Engineer: A methionine in one of the target's strands offers both its backbone and its side chain to this nanobody. The target is [ribosomal protein bS18]-alanine N-acetyltransferase.

Target sequence: MTGDDVPAVMELERALFPEDAWSENMLREELGARGRSYVVAETGDALVGYAGLRSVPPEGDVQTMAVARPVWGRGIGRALLAELLDRADRDGVTHMFLEVRDDNPRAQDLYARFGFRQIGVRRGYYKGADAIVMRRVATAGPESGEAEERA

Starting nanobody: EVQLVESGGGLVQPGRSLTLSCAASGFTVSKYNMGWYRQAPGKQRELVALIAGDITRYADSVKGRFTISRDNAKNSIYLQMNSLRPEDTALYYCAKGPNLGEFIGRPPNRYWGQGTQVTVSS

In silico complex, binder last:
Amino acid sequence: MTGDDVPAVMELERALFPEDAWSENMLREELGARGRSYVVAETGDALVGYAGLRSVPPEGDVQTMAVARPVWGRGIGRALLAELLDRADRDGVTHMFLEVRDDNPRAQDLYARFGFRQIGVRRGYYKGADAIVMRRVATAGPESGEAEERA
Amino acid sequence: EVQLVESGGGLVQPGRSLTLSCAASGFTVSKYNMGWYRQAPGKQRELVALIAGDITRYADSVKGRFTISRDNAKNSIYLQMNSLRPEDTALYYCAKGPNLGEFIGRPPNRYWGQGTQVTVSS
């Protein structure tokens, strides 16, 4: 994501979050902030999704991720998350965090498929919804310490 | 303008059934996480059921007795409540949750209906 993408991202942001959209200034501040990595997804000439990573190695956070309705079910959310995780790995992030609404089972299921696990709940964090805190541990060395013999 | 209108509440005996309806206008229900919540007197509002695309979720206290559904042609959601018990007595609210395109949380959903009263007593 570059400054040239911001107008199209803001159109999608306002369409998806009509009362809770980030301001254009907030998004531009995120793009300029240290340790940020923002990406867009496009189909043809249309911007159809975006996502943002905050990287403070060894930890990282998924800051935002959103997908336009015309491409729901086309794997765009999976592609965006995969790209953020790949960038986080290159940055030396071993522990990735996010907060997702408890009334958003579709998002929760996506994160679970990528190895995010619930580690806590912040009750009432969103006023009328709880925040589910999820964590992913990088897959480096998953087989370490395995037994030599398994007949 | 977003409107949610609940109906179908009433007074029923234990063990009976009710179907609640929520007619939505100003948005398309299939684009959103939708839910039923309830609030008994003196208690906090609690989740009853969620529907999001093909995914449904239920509170443990109602699982197996209640079924949430969506009719896209009528832009409505429903709650089929079977085997009702006195502890199900509450004001039931329809709620519009986050857009299905949202994967990271935003401030709480402010779109509630006015509620429909369900009273289960002998």
């Amino acid at each position: 994501m570059t400054g040239d993408d911001v107008p199209a991202v803001m159109e999608l942001e306002r369409a998806l979050f009509p009362e809770d959209a980030w301001s254009e200034n907030m998004l531009r501040e995120e793009l300029g902030a240290r340790g940020r990595s923002y990406v867009v997804a496009e189909t043809g000439d249309a911007l159809v999704g975006y996502a943002g990573l905050r990287s403070v190695p060894p930890e990282g956070d998924v800051q935002t991720m959103a997908v336009a309705r015309p491409v729901w079910g086309r794997g765009i959310g999976r592609a965006l998350l995969a790209e953020l995780l790949d960038r986080a790995d290159r940055d030396g992030v071993t522990h990735m965090f996010l907060e997702v609404r408890d009334d958003n089972p579709r998002a929760q299921d996506l994160y679970a498929r990528f190895g995010f696990r619930q580690i806590g709940v912040r009750r009432g964090y969103y006023k009328g919804a709880d925040a589910i805190v999820m964590r992913r541990v990088a897959t480096a060395g998953p087989e370490s310490g395995e037994a030599e013999e398994r007949a | 303008e977003v409107q949610l209108v609940e109906s179908g509440g009433g007074l029923v005996q234990p063990g009976r059934s009710l179907t609640l309806s929520c007619a939505a206008s100003g948005f398309t229900v299939s684009k959103y996480n939708m839910g039923w919540y309830r609030q008994a007197p003196g208690k906090q509002r609690e989740l009853v059921a969620l529907i999001a695309g093909d995914i449904t979720r239920y509170a443990d206290s109602v699982k197996g007795r209640f079924t949430i559904s969506r009719d896209n042609a009528k832009n409505s959601i429903y709650l089929q409540m079977n085997s009702l018990r006195p502890e199900d007595t509450a004001l039931y609210y329809c709620a519009k949750g986050p857009n299905l395109g949202e994967f990271i949380g935003r401030p709480p959903n402010r779109y509630w209906g006015q509620g429909t009263q369900v009273t289960v007593s002998s």

Analyst: Every structure and outcome here is computed by prediction, not measured. Numbering runs sequentially along each chain, with no antibody scheme. Each replacement is made in the binder and compared with the working design, the best so far.

Engineer: Can you tell me whether F103E, in CDR3, damages the interface?

Analyst: Yes, predicted binding suffers, so F103 stays. The phenylalanine lies against target M65, V67, A107 and L110, while its backbone hydrogen-bonds to target M65 and Y111. The variant cannot be placed reliably, so its contacts are unknown, but a charge is probably costly in such nonpolar surroundings.

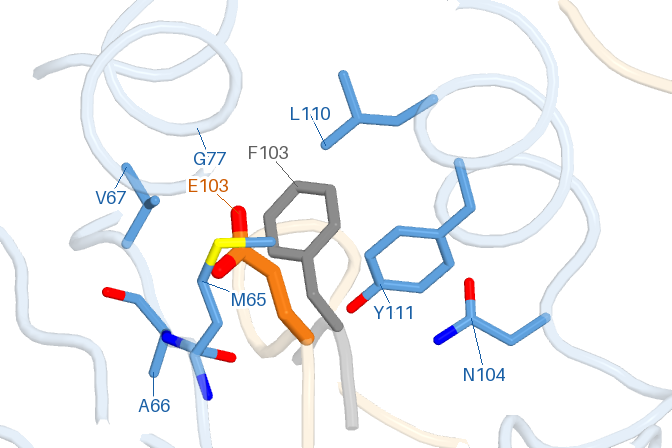
F103E laid onto the earlier pose near target M65, V67 and L110, with the old side chain gray, the new one orange and target residues blue. Here and below, any dashes link polar atoms that lie close in one sampled model; the description keeps to bonds found in a majority of the models.

Engineer: Explain briefly how G101K changes binding.

Analyst: It is predicted to erode binding, and glycine remains. G101, in CDR3, makes a main-chain hydrogen bond with the backbone of target V67. The lysine variant yields no trustworthy arrangement. My inference is that this close approach needs glycine's small size or flexibility.

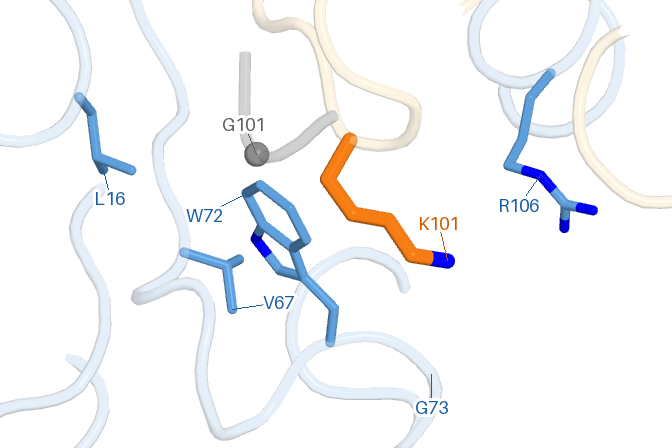
G101K beside target L16, V67 and W72.

Engineer: Is binding preserved, improved or reduced following I104V?

Analyst: Improved, in the prediction, so V104 enters the working design. Both side chains at this CDR3 position rest on the target strand at V62, Q63 and T64. Elsewhere, binder K31 loses touch with target W72, and binder R106 with target W22. The smaller branched residue may fit more easily, but the contacts don't explain the gain.

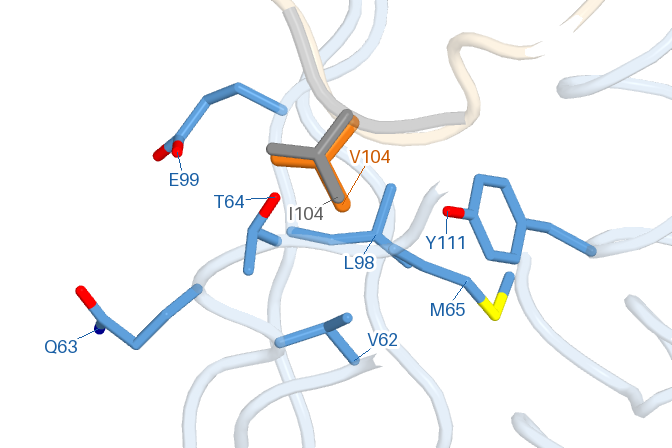
I104V with target V62, Q63 and T64.

Engineer: Would ordering S30D give me a better binder than I have now?

Analyst: No, an equivalent one is expected, so we keep S30. This CDR1 serine only grazes target R69 and W72. Aspartate forms a salt bridge with that arginine, while binder L100 loses its backbone hydrogen bond to target R106. The two changes may cancel, or an exposed charge pair may simply be worth little.

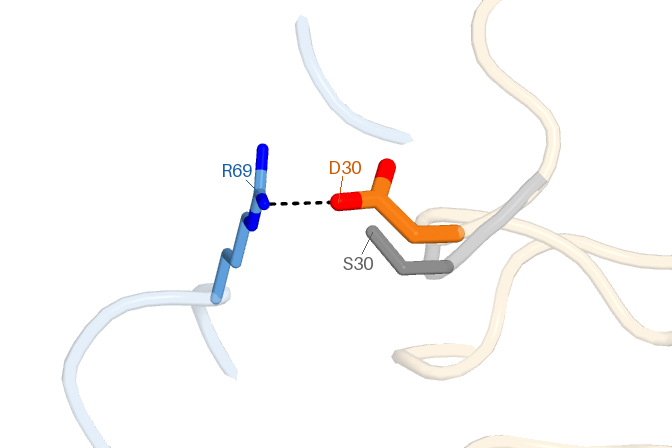
S30D next to target R69.

Engineer: Quick question: does P108S make it bind better?

Analyst: Yes, predicted binding goes up, and S108 is carried forward. The CDR3 proline already has a backbone hydrogen bond to target R101. Serine retains it, adds a side-chain bond to that arginine, and bonds through its backbone to target D20. Binder K31 also regains target W72. Serine brings a hydroxyl and a backbone NH, which plausibly suit this charged patch.

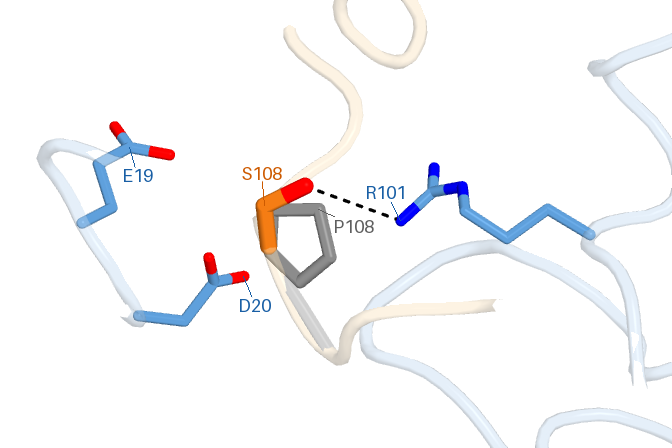
P108S among target E19, D20 and R101.

Engineer: Does R106E in the binder's CDR3 damage the interface?

Analyst: Yes, modelled binding suffers badly, so the arginine stays. It forms a salt bridge with target E13, lies along F17 and W22, and hydrogen-bonds to T64 and, through its backbone, R101. Glutamate instead touches target D20 and W22, hydrogen-bonding to the latter. Binder V104 gains contacts, but binder G105, P107 and S108 lose some. Reversing the charge in an acidic neighborhood is the likely cost.

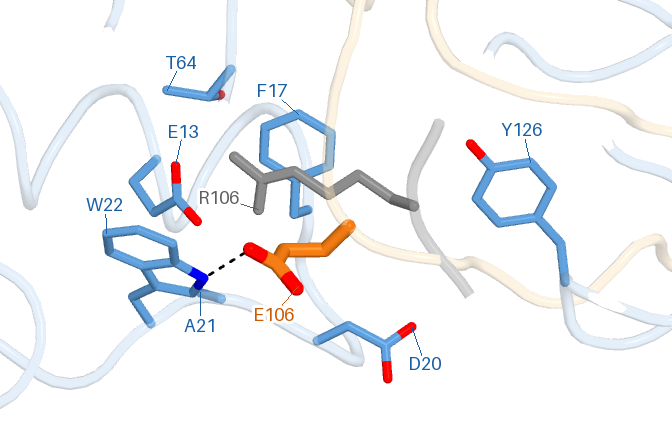
Binder R106E with target E13, F17, D20, W22 and T64.

Engineer: What does L100G do to binding?

Analyst: It boosts predicted binding and joins the working design. This CDR3 position gives up leucine's contact with target W72 but holds its backbone bond to target R106. In CDR1, binder S30 gains a hydrogen bond to target R69, and binder N33 gains bonds to target N104 and the D103 backbone. Binder K31 leaves target W72, and its charge no longer crowds target R69. Glycine may let the neighboring loops settle more comfortably.

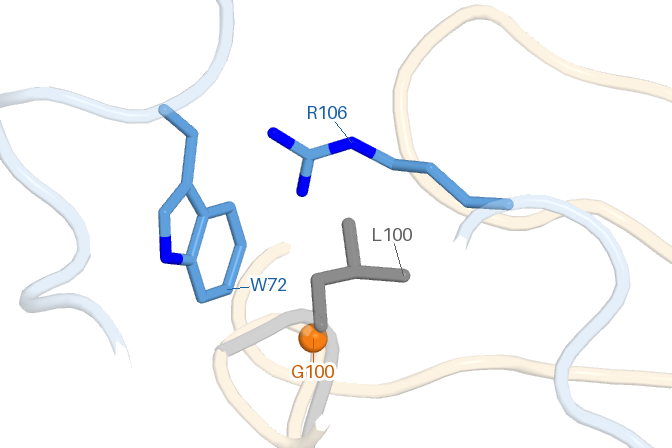
L100G near target W72 and R106.

Engineer: After N99V, is binding preserved, improved or reduced?

Analyst: Reduced, by the prediction, so N99 remains in CDR3. Asparagine touches target L16 and hydrogen-bonds to its backbone. Valine touches target L16, F17 and W72, and binder F103 now reaches target G77, but the hydrogen bond is gone. The added nonpolar contact apparently cannot pay for it.

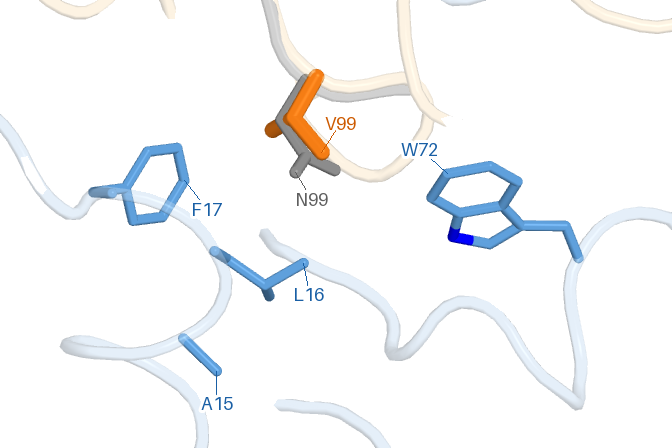
N99V alongside target L16, F17 and W72.

Engineer: If I order F103D, do I get a better binder?

Analyst: No, a far worse one is predicted, and it is set aside. Aspartate touches target F17, hydrogen-bonds to target N104 and retains the backbone bond to target Y111. However, the ring's hydrophobic contacts and the backbone pairing with target M65 disappear, as does the bond between binder G101 and target V67. New polar contacts elsewhere seem not to compensate. Together with F103E, this suggests the pocket disfavors acids.

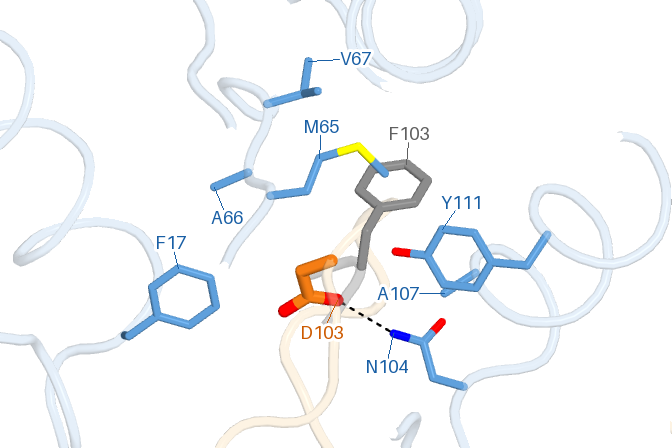
F103D with target F17, M65, N104 and Y111.

Engineer: A quick one: does R110Y improve binding?

Analyst: No, it is predicted to bind much worse, so we keep R110. This CDR3 arginine forms salt bridges with target D102 and D103 and hydrogen-bonds to the target backbone at K127 and G128. Tyrosine manages only a hydrogen bond to target D103 and contact with G128, and binder S108 and N109 lose contacts too. The positive charge seems valuable despite target R101 being close.

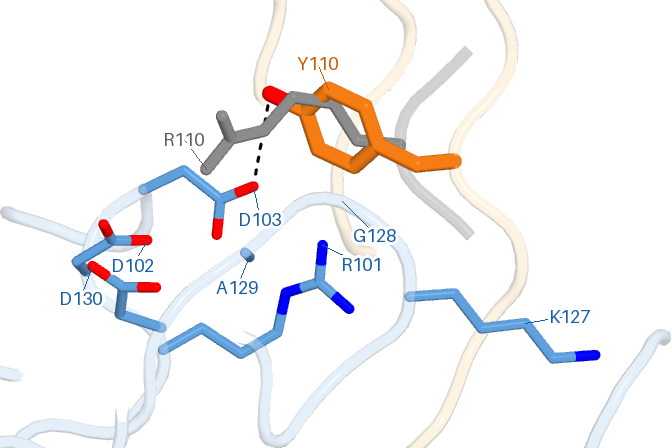
R110Y among target D102, D103, K127 and G128.

Engineer: Would A52Y, in CDR2, harm the interface?

Analyst: Yes, computed binding suffers greatly, and alanine stays. A52 sits against target P105, whereas tyrosine meets target R106. Binder P98 picks up contact with target N104, but binder N33 loses its hydrogen bonds to target D103 and N104. The ring is probably too bulky for a close fit at the start of this target helix.

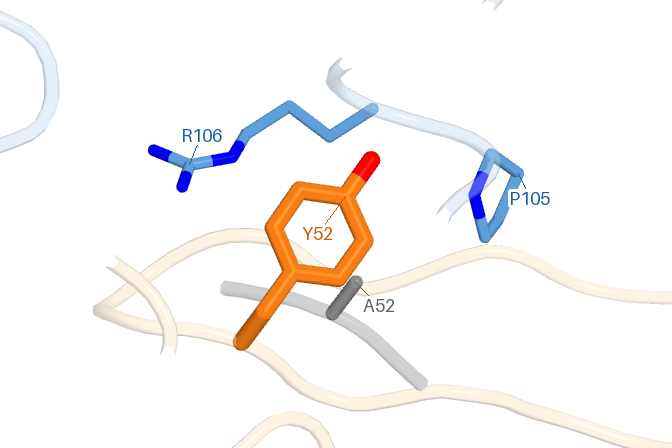
A52Y beside target P105 and R106.

Engineer: Tell me briefly how V104T changes binding.

Analyst: It erodes predicted binding, so valine is retained. Threonine still touches target V62 and T64 and adds a hydrogen bond to the backbone of target M65, but it loses Q63. The two side chains are nearly the same shape, so the likely cost is stripping water from a hydroxyl where a methyl group sits comfortably.

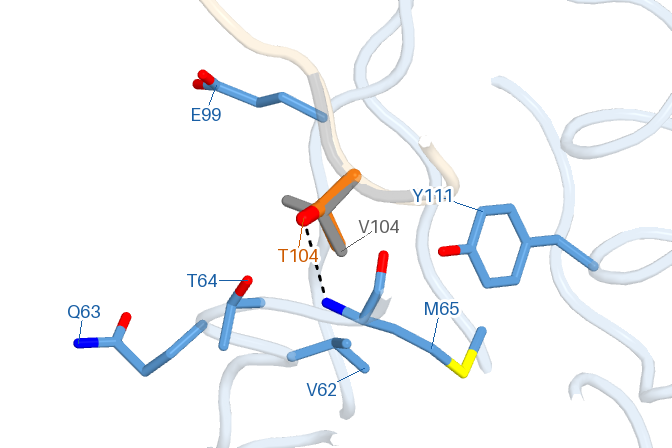
V104T with target V62, Q63, T64 and M65.

Engineer: Does F103M leave binding preserved, improved or reduced?

Analyst: Preserved, as modelled, so the working design keeps F103. Methionine holds the backbone bonds to target M65 and Y111 and still nestles against target M65 and A107, though not V67 or L110. Binder V104 gains a backbone bond with target M65 and loses contact with Q63. Given the acidic variants, hydrophobic character appears to matter more here than an aromatic ring.

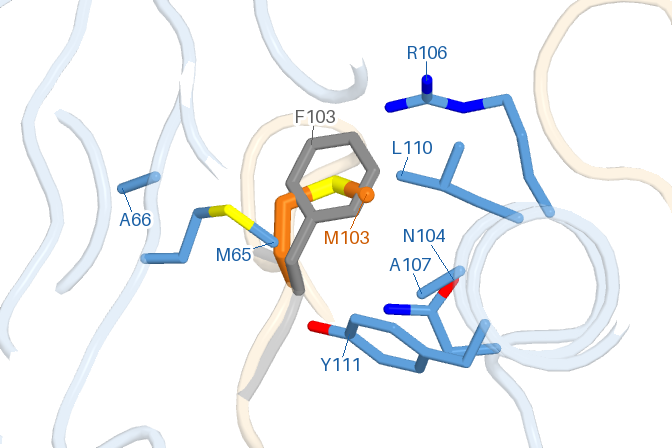
F103M near target M65, A107, L110 and Y111.

Engineer: Would E102W be a better binder to order?

Analyst: No, it is expected to be far worse, so E102 stays in CDR3. Glutamate touches target F17 and has a backbone bond to target N104. Tryptophan keeps both, reaches target L16 and R101, and bonds to the L16 backbone. Meanwhile, the side chain of binder S108 switches from target R101 to D20. The contacts don't readily explain so large a drop, though added bulk or the lost negative charge near target R101 may contribute.

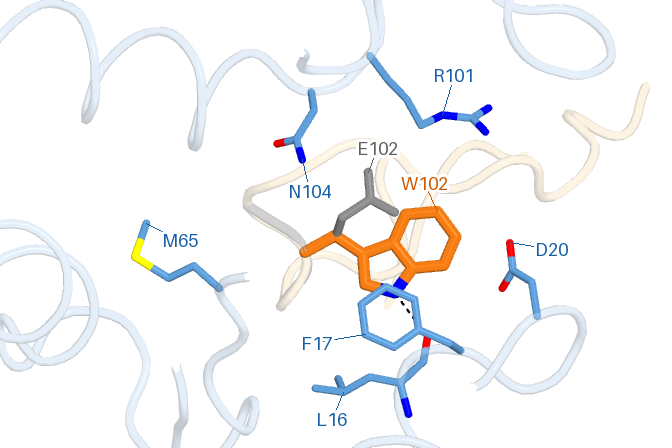
E102W among target L16, F17, R101 and N104.

Engineer: Quickly, does P98M help it bind?

Analyst: No, predicted binding falls sharply, and proline remains. P98, early in CDR3, rests against target R101 and D103, while methionine meets target R101 and N104. That small shift hardly accounts for the result. Proline's rigid ring may help set the path of the loop.

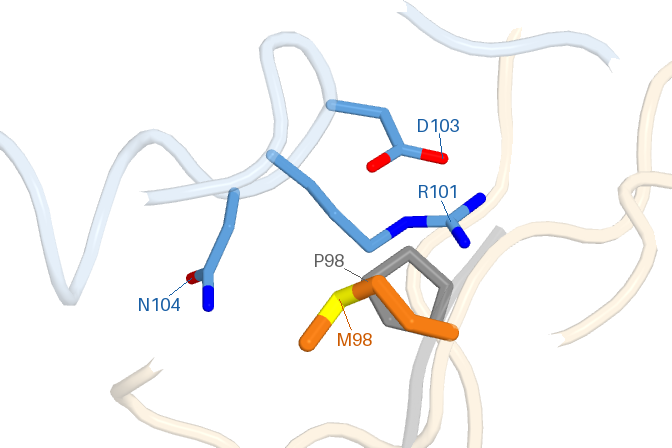
P98M with target R101, D103 and N104.

Engineer: Can you say whether S108K damages the interface?

Analyst: Yes, binding is predicted to suffer severely, so S108 stays. Lysine touches target D20 and keeps the backbone bond to target R101, but loses serine's side-chain bond to R101 and backbone bond to D20. Binder R106 also loses its bond to target R101, and binder P107 its contact with target D20. A long, positive side chain probably fits poorly beside that target arginine, where proline and serine are both compact.

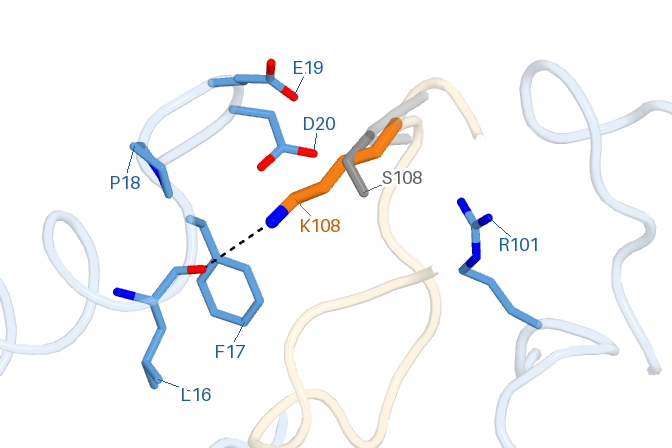
S108K beside target E19, D20 and R101.

Engineer: Which design comes out best overall?

Analyst: The one carrying L100G/I104V/P108S, whose predicted binding is far better than the starting nanobody's and whose interface is modelled with confidence.

Final sequence: EVQLVESGGGLVQPGRSLTLSCAASGFTVSKYNMGWYRQAPGKQRELVALIAGDITRYADSVKGRFTISRDNAKNSIYLQMNSLRPEDTALYYCAKGPNGGEFVGRPSNRYWGQGTQVTVSS

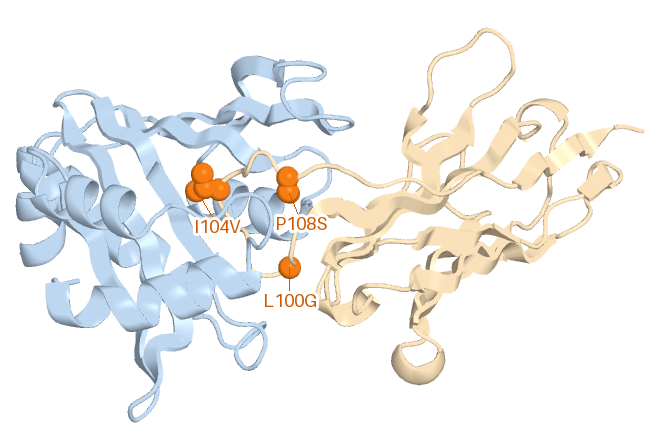
The whole final complex, with the target pale blue, the binder pale orange and the side chains that differ from the start as orange spheres.

Engineer: What does this target want from a binder?

Analyst: The predictions favor an interface carried by CDR3. At its center, binder position 103 suits a sizeable hydrophobic residue, phenylalanine or methionine, against target M65 and A107. Binder position 104 prefers valine to isoleucine or threonine. Binder R106 and R110 supply positive charge, the first for target E13 and the second for target D102 and D103.

Around those anchors, they mostly favor compact binder residues: glycine at 100 and 101, proline at 98, alanine at 52 in CDR2, and asparagine at 99 and serine at 108 for their hydrogen bonds. They argue against acids at binder 103 or 106, tyrosine at 110, tryptophan in place of E102, and long or bulky side chains at 52, 98, 101 or 108. An added contact alone is a poor guide, since S30D, N99V and E102W each make new ones without improving predicted binding.